# Nanobody variants against a strand surface of MutS

The nanobody covered a patch of strands and neighbouring loops on the DNA mismatch repair protein MutS from Clostridia. This surface mixed charged side chains with leucine, isoleucine and valine, and it offered a strand edge for backbone hydrogen bonds. All structures and binding effects here were computed rather than measured, and they may be mistaken.

Target sequence: MPYSVTIDLHGQTVESAGQLLTQRLKQLSDEVREVTVLHGFHGGTALRDMVRRYKNPRIERKILGLNQGETIFVIIPKSKKKGEM

Starting nanobody: QVQLVESGGGLVQPGGSLRLSCAASGFTFSSYYMNWVRQPPGKGLEWVSDISPKGGRTTYADSVEGRFTIIRDNDKKMVYLQMTSLKTEDTAVYYCARGILERRGGDEIVRIRYEGQGTQVTVSS

The predicted pose of the binder on its target:
């Protein structure tokens, strides 16, 4: 059964947020295709800017412009499966 | 002038089906990702699905995976969302949105722009 995954970066520094993203992306279950990253915008843009520039081979693409305080990562499955939707 | 016109919404019982349509004009349709996004009552916008410019890649939010299908017809400049097994949680205004592809530093980034008024889907017993 598909689940939405959310990673909340509130309270993190730029450095610790990047480490948290990397750790959490390694731990995703095989069926996850979408991760919502909550980075906010009220306390400044440092987390948002880091998330925008963040690199990880699990990320197929990033979706911006939907909500101010979040970015969506579209995820490459840990093992590719034919017929997967 | 860019136009996206959504239609096909309505009132349906849980477990029912609907097909949403989006008619596009005013831009080179086949050059853009197309998206469905939705706004549930009293909540922010929620991404639902996208489809690549040529139609070869589709992606779904995990909450709709296996129940919704996005389809595009580049000759007719149409996008569809086939919805099945509808739940009350699917109640929302649904918007068709173009995705502007930006490639930067090896990243594929899609910026969403929606321009239509949307179509209301209400799932209620």
């Amino acid at each position: 059964m598909p689940y939405s995954v959310t990673i909340d970066l509130h309270g993190q520094t730029v450095e610790s947020a990047g480490q948290l993203l990397t750790q959490r992306l390694k731990q995703l279950s095989d069926e996850v295709r979408e991760v919502t990253v909550l980075h906010g915008f009220h306390g400044g843009t440092a987390l948002r800017d880091m998330v925008r520039r963040y690199k990880n081979p699990r990320i197929e693409r990033k979706i911006l412009g939907l909500n101010q305080g979040e970015t969506i990562f579209v995820i490459i499955p840990k093992s590719k499966k034919k017929g997967e939707m | 002038q860019v136009q996206l016109v959504e239609s096909g919404g309505g009132l349906v019982q849980p477990g029912g089906s609907l097909r949403l349509s989006c008619a596009a004009s005013g831009f080179t349709f086949s050059s853009y990702y197309m998206n469905w996004v939705r706004q549930p009552p009293g909540k922010g916008l929620e991404w639902v699905s996208d489809i690549s410019p040529k139609g070869g890649r589709t992606t779904y939010a995990d909450s709709v995976e296996g129940r919704f299908t996005i389809i595009r017809d580049n000759d007719k400049k149409m996008v569809y969302l086939q919805m099945t097994s509808l739940k009350t949680e699917d109640t929302a205004v649904y918007y068709c949105a173009r995705g502007i592809l930006e490639r930067r530093g090896g990243d594929e980034i899609v910026r969403i722009r929606y321009e239509g008024q949307g179509t209301q889907v209400t799932v209620s017993s």

Residues were numbered sequentially along each chain, without an antibody numbering scheme. Each step was compared with the parent sequence, meaning the best design up to that point.

## Step 1: Y to D at position 33 and G to D at position 105

Binder Y33 rested against target R61, and binder G105 made a backbone hydrogen bond to target K55. With aspartate at both positions, predicted affinity fell, and the parent sequence was kept. The variant had no reliable pose to inspect. Losing the aromatic ring or the flexibility of glycine could have been responsible, but the mutations were not tested separately.

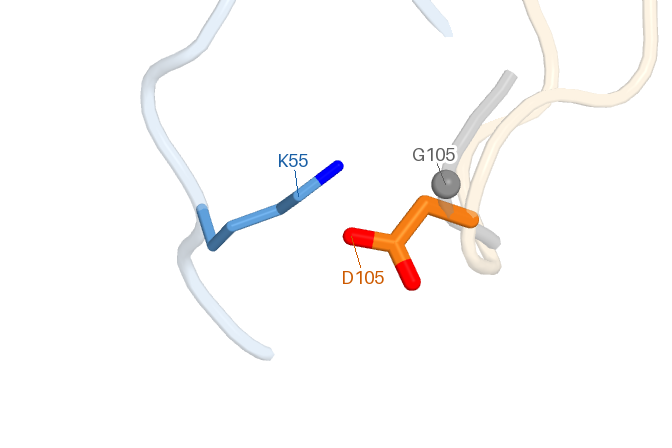
G to D at binder position 105 beside target K55, with the old side chain in gray, the new one in orange and target residues in blue. The close-ups each come from a single predicted structure, whose polar contacts are dashed; a bond that most other predictions lack is treated as absent in the text.

## Step 2: Y to P at position 33 and D to K at position 107

This step again replaced the binder tyrosine lying on target R61, along with binder D107, which formed salt bridges with target K55 and K62. The modelled interface deteriorated sharply, leaving no dependable pose, and the pair was dropped. Proline may have strained the backbone, and lysine may have been repelled by the target's lysines.

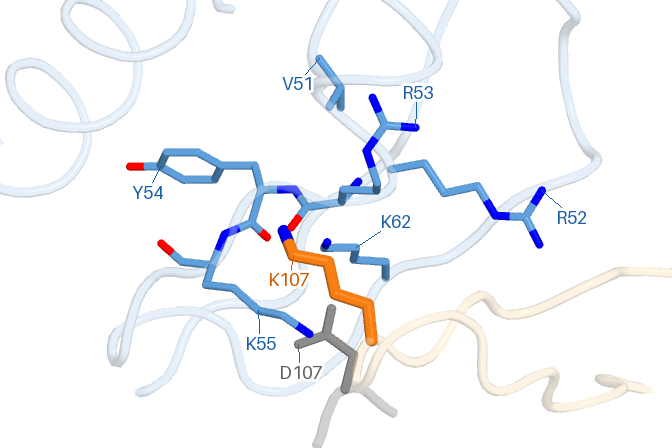
D to K at binder position 107, laid onto the parent pose near target R52, K55 and K62.

## Step 3: V to L at position 110

Binder V110 paired its backbone with those of target K62 and L64. Leucine was predicted to diminish binding greatly, so valine stayed. The variant could not be placed with confidence. Valine branches close to the backbone and favors an extended strand, whereas the longer leucine may have crowded the pairing.

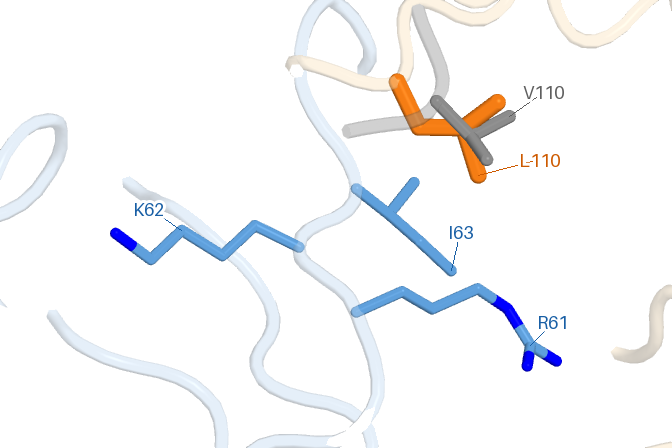
V to L at binder position 110, overlaid on the parent pose beside target R61, K62 and I63.

## Step 4: D to E at position 107

The charge of binder D107 was shared between target K55 and K62. Lengthening it to glutamate left predicted affinity about the same, and the parent sequence stood. Binder E107 lay against target K62 and kept that salt bridge, but lost the one to K55. The added packing may have offset the loss, or that bridge may have contributed little.

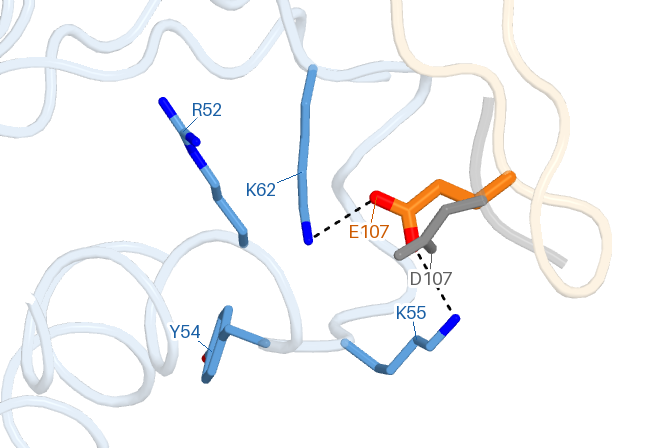
D to E at binder position 107, with target R52, Y54, K55 and K62.

## Step 5: E to W at position 108

Binder E108 leaned on target R61, bonded backbone to backbone with target K62, and sat near the like charge of target E60. Predicted affinity fell steeply with tryptophan, which was discarded. No trustworthy pose emerged. A bulky, uncharged ring plausibly fitted poorly beside the arginine and the paired strands, outweighing any relief from repulsion.

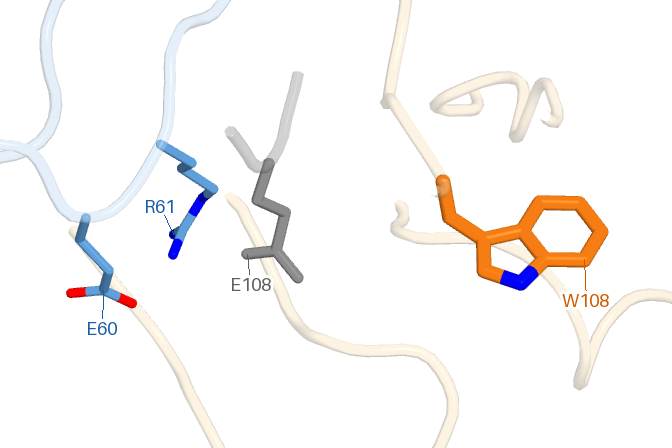
E to W at binder position 108, superimposed on the parent pose next to target E60 and R61.

## Step 6: K to R at position 54 and V to Y at position 110

Binder K54 had no lasting contact with the target, while binder V110 made backbone bonds to target K62 and L64. Together the mutations were predicted to diminish binding severely, and neither was retained. The pose was uncertain. As with leucine, a larger side chain at position 110 may have disturbed the strand pairing, though an effect of the arginine could not be excluded.

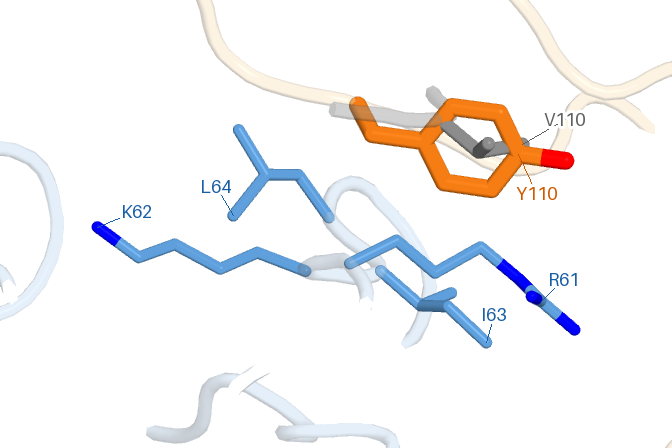
V to Y at binder position 110, laid onto the parent pose along target R61 to L64.

## Step 7: R to D at position 104 and R to T at position 111

Both binder arginines sat close to the positive charge of target R52, and R111 also lay against target L64. Predicted affinity rose, and the double mutant became the parent sequence. Binder D104 made a backbone hydrogen bond to target K55, while binder T111 only grazed target L64 and G65. Removing positive charge near a basic patch was the likely benefit, although neither mutation could be credited alone.

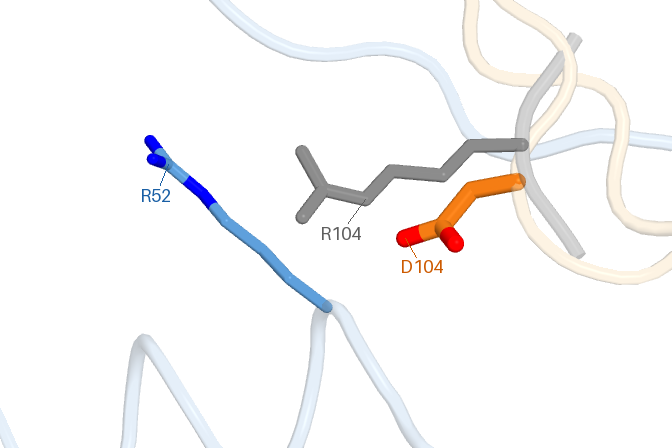
R to D at binder position 104, shown with target R52.

## Step 8: Y to I at position 33 and D to Q at position 50

Target R61 was held by packing from binder Y33 and a salt bridge from binder D50. The modelled interface held roughly level after both were replaced, and the parent sequence was unchanged.

Binder I33 scarcely reached the arginine, and binder Q50 hydrogen-bonded to it. Target R61 also gained a salt bridge from binder E108 and packing from binder V110, while losing its hydrogen bond from binder T59. These exchanges may have balanced out, suggesting that the arginine could be held in more than one way.

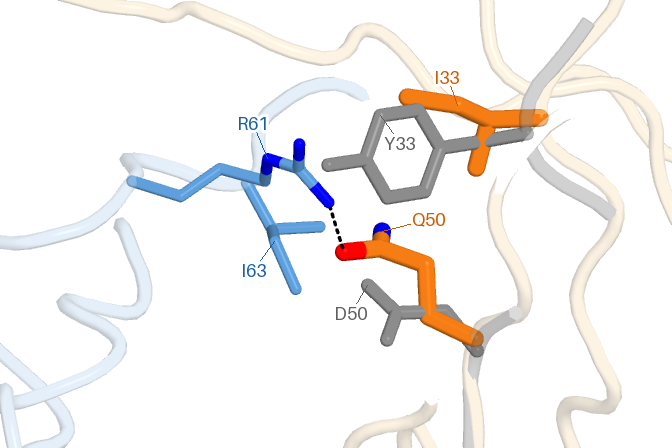
D to Q at binder position 50 and Y to I at position 33, with target R61 and I63.

## Step 9: D to W at position 50

Binder D50, the salt-bridge partner of target R61, was next changed alone. Tryptophan was predicted to diminish binding and was set aside. Its ring lay against the arginine, and new salt bridges joined binder D104 to target R52 and binder E108 to target R61. However, binder W47 lost contact with target I72, and binder T59 and D62 lost hydrogen bonds to target R61 and E34, respectively. The large ring may have displaced its neighbours.

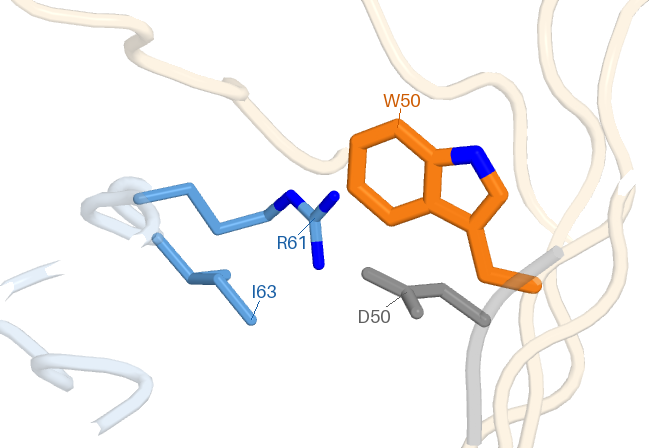
D to W at binder position 50, beside target R61 and I63.

## Step 10: D to T at position 107

Binder D107 still bridged target K55 and K62. With threonine there, the modelled interface improved, and the mutation was carried forward.

Binder T107 gave up both salt bridges and hydrogen-bonded to the backbone of target I59. Binder D104 traded its backbone bond to target K55 for a salt bridge, binder E108 added backbone pairing with target E60, and binder Y33 gained a hydrogen bond to target R61. A small, neutral hydroxyl side chain may have let the loop settle along the strand while D104 took over the lysine.

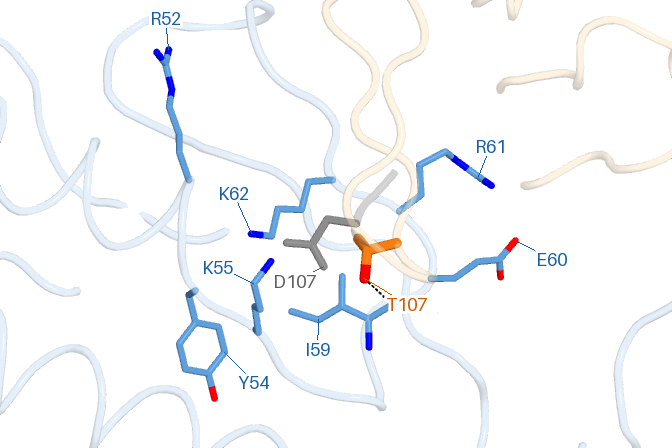
D to T at binder position 107, among target residues including K55, I59, E60 and K62.

## Step 11: R to G at position 57 and E to Q at position 108

Binder R57 formed a salt bridge with target E60, close to the like charge of target R61. Binder E108 now had both packing and a salt bridge with target R61, plus backbone bonds to target E60 and K62. Predicted affinity fell for the pair, which was not adopted.

Binder G57 made no persistent contact. Binder Q108 kept the packing and the bond to target K62, but lost the salt bridge and the bond to target E60. Weaker charge pairing was a plausible cause.

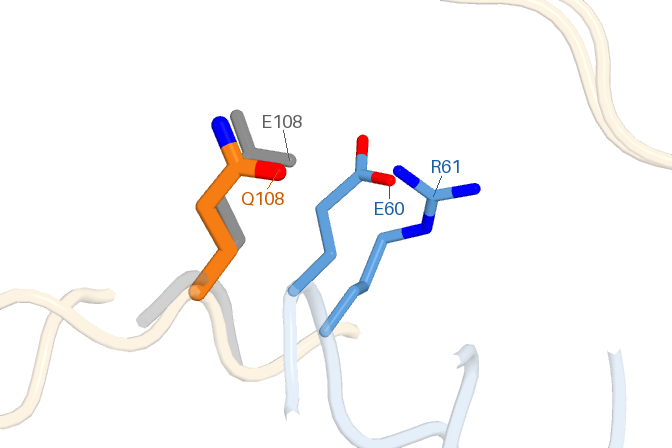
E to Q at binder position 108 in the double mutant, with target E60 and R61.

## Step 12: E to Q at position 108

Binder E108, with its salt bridge to target R61 and its strand pairing, was mutated with binder R57 left in place. The modelled interface deteriorated markedly, so glutamate remained. Binder Q108 lost the same bonds as before, and target R61 also lost its hydrogen bond from binder Y33 and its packing from binder V110.

The negative charge therefore seemed to organize the contacts around the arginine. The penalty exceeded that of step 11, perhaps because binder R57 repelled target R61 more once the nearby acid was gone.

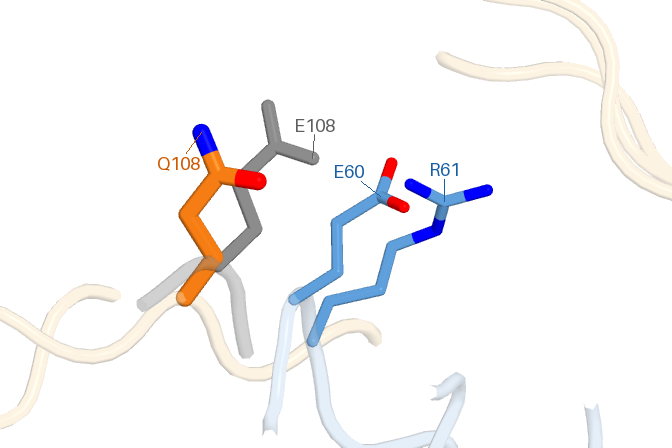
E to Q at binder position 108 alone, with target E60 and R61.

## Step 13: T to D at position 59

Binder T59 made a hydrogen bond to target R61. A fall in predicted affinity followed the change to aspartate, and threonine was kept. Binder D59 formed a salt bridge with the arginine but also sat near target E60. That repulsion, or the cost of adding another acid to those already around the arginine, may have outweighed the new bridge.

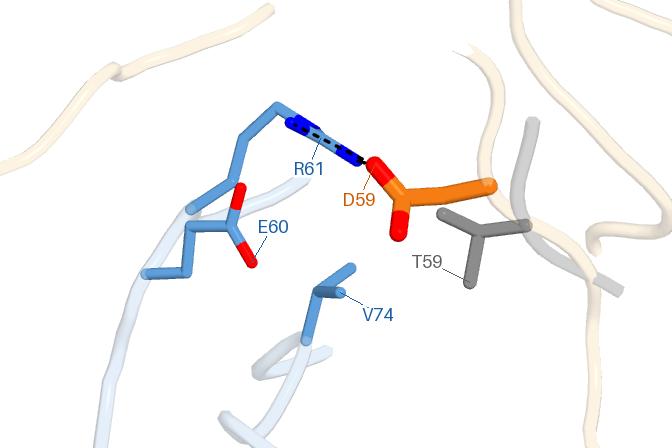
T to D at binder position 59, near target E60, R61 and V74.

## Step 14: D to E at position 50

Binder D50 paired its charge with target R61. Glutamate, longer by one methylene group, was predicted to diminish binding strongly and was rejected. The salt bridge persisted, and binder E65 gained contact with target Y3, so the contacts did not explain the result. Length alone was also an unlikely cause, since the similarly sized glutamine had been tolerated alongside binder I33.

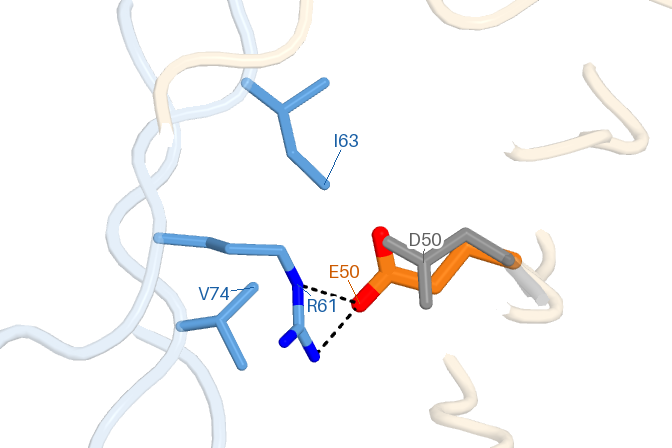
D to E at binder position 50, with target R61, I63 and V74.

## Step 15: Y to D at position 33 and R to H at position 57

Binder Y33 lay against target R61 and hydrogen-bonded to it, while binder R57 bridged to target E60. The modelled interface deteriorated, leaving the parent sequence in place. Neither new residue held a steady contact. Binder W47 also came away from target E34 and I72, although binder T107 gained contact with target R61. The lost contacts probably accounted for the decline, but each mutation's share was unresolved.

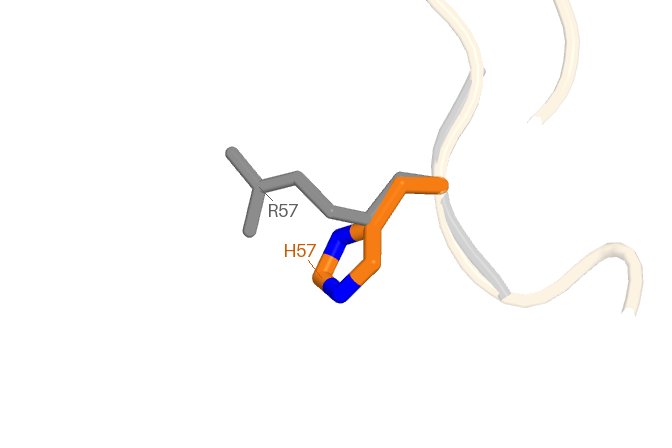
R to H at binder position 57, with the parent binder laid onto the new pose and no target residue close enough to draw.

## Step 16: I to S at position 100

Binder I100 had no stable contact with the target. Serine was predicted to boost binding and entered the parent sequence. It made no steady contact either, but binder T59 now touched target V74, binder T111 rested on target L64, and binder D62 hydrogen-bonded to the backbone of target R33. The effect was presumably indirect, perhaps through the shape of the long binding loop.

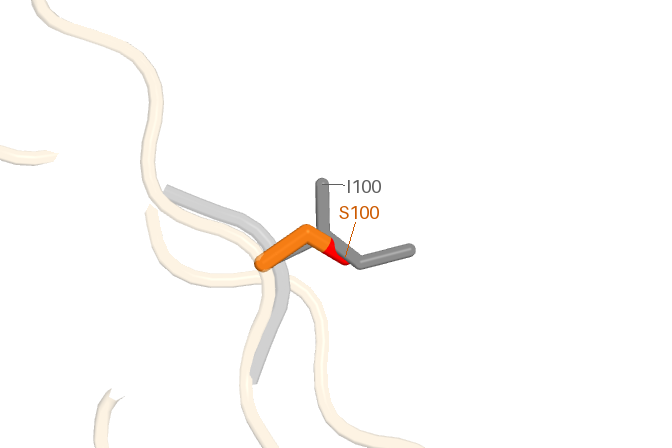
I to S at binder position 100, with no target residue near enough to be shown.

## The resulting design

The best design came from step 16. It carried I to S at position 100, R to D at position 104, D to T at position 107 and R to T at position 111. It ranked far above the start, and its interface was predicted with confidence.

Final nanobody: QVQLVESGGGLVQPGGSLRLSCAASGFTFSSYYMNWVRQPPGKGLEWVSDISPKGGRTTYADSVEGRFTIIRDNDKKMVYLQMTSLKTEDTAVYYCARGSLERDGGTEIVTIRYEGQGTQVTVSS

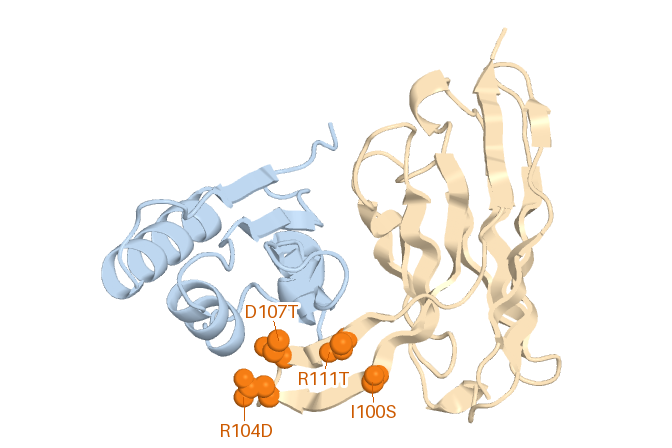
The whole final complex, with the target in pale blue, the binder in pale orange and the side chains that differ from the start as orange spheres.

## What the predictions favored

The predictions favored a binder loop that paired as a strand with target E60, K62 and L64, through the backbones of binder E108, V110 and I112. Position 108 did best with glutamate and position 110 with compact valine. Nonpolar contacts from binder V37, L45, W47, I109 and I112 covered target I63, L64, L66 and V74, although those binder positions were never varied.

Target R61 was the hub of the side-chain contacts. It was well served by acids at binder positions 50 and 108, tyrosine at 33 and neutral threonine at 59, though isoleucine at 33 with glutamine at 50 did about as well. Near target R52 and K55, the preferred binder combined D104 and T111 in place of arginines, with a small hydroxyl side chain at 107 to reach the target backbone. Away from direct contact, serine was favored over isoleucine at position 100.

The predictions argued against larger side chains at binder position 110, glutamine or tryptophan at 108, glutamate or tryptophan at 50, and aspartate at 59. Aspartate or proline at 33 and lysine at 107 were also suspect, but appeared only in double mutants. A salt bridge alone did not ensure higher predicted affinity, and the favored designs matched charges while preserving the strand pairing.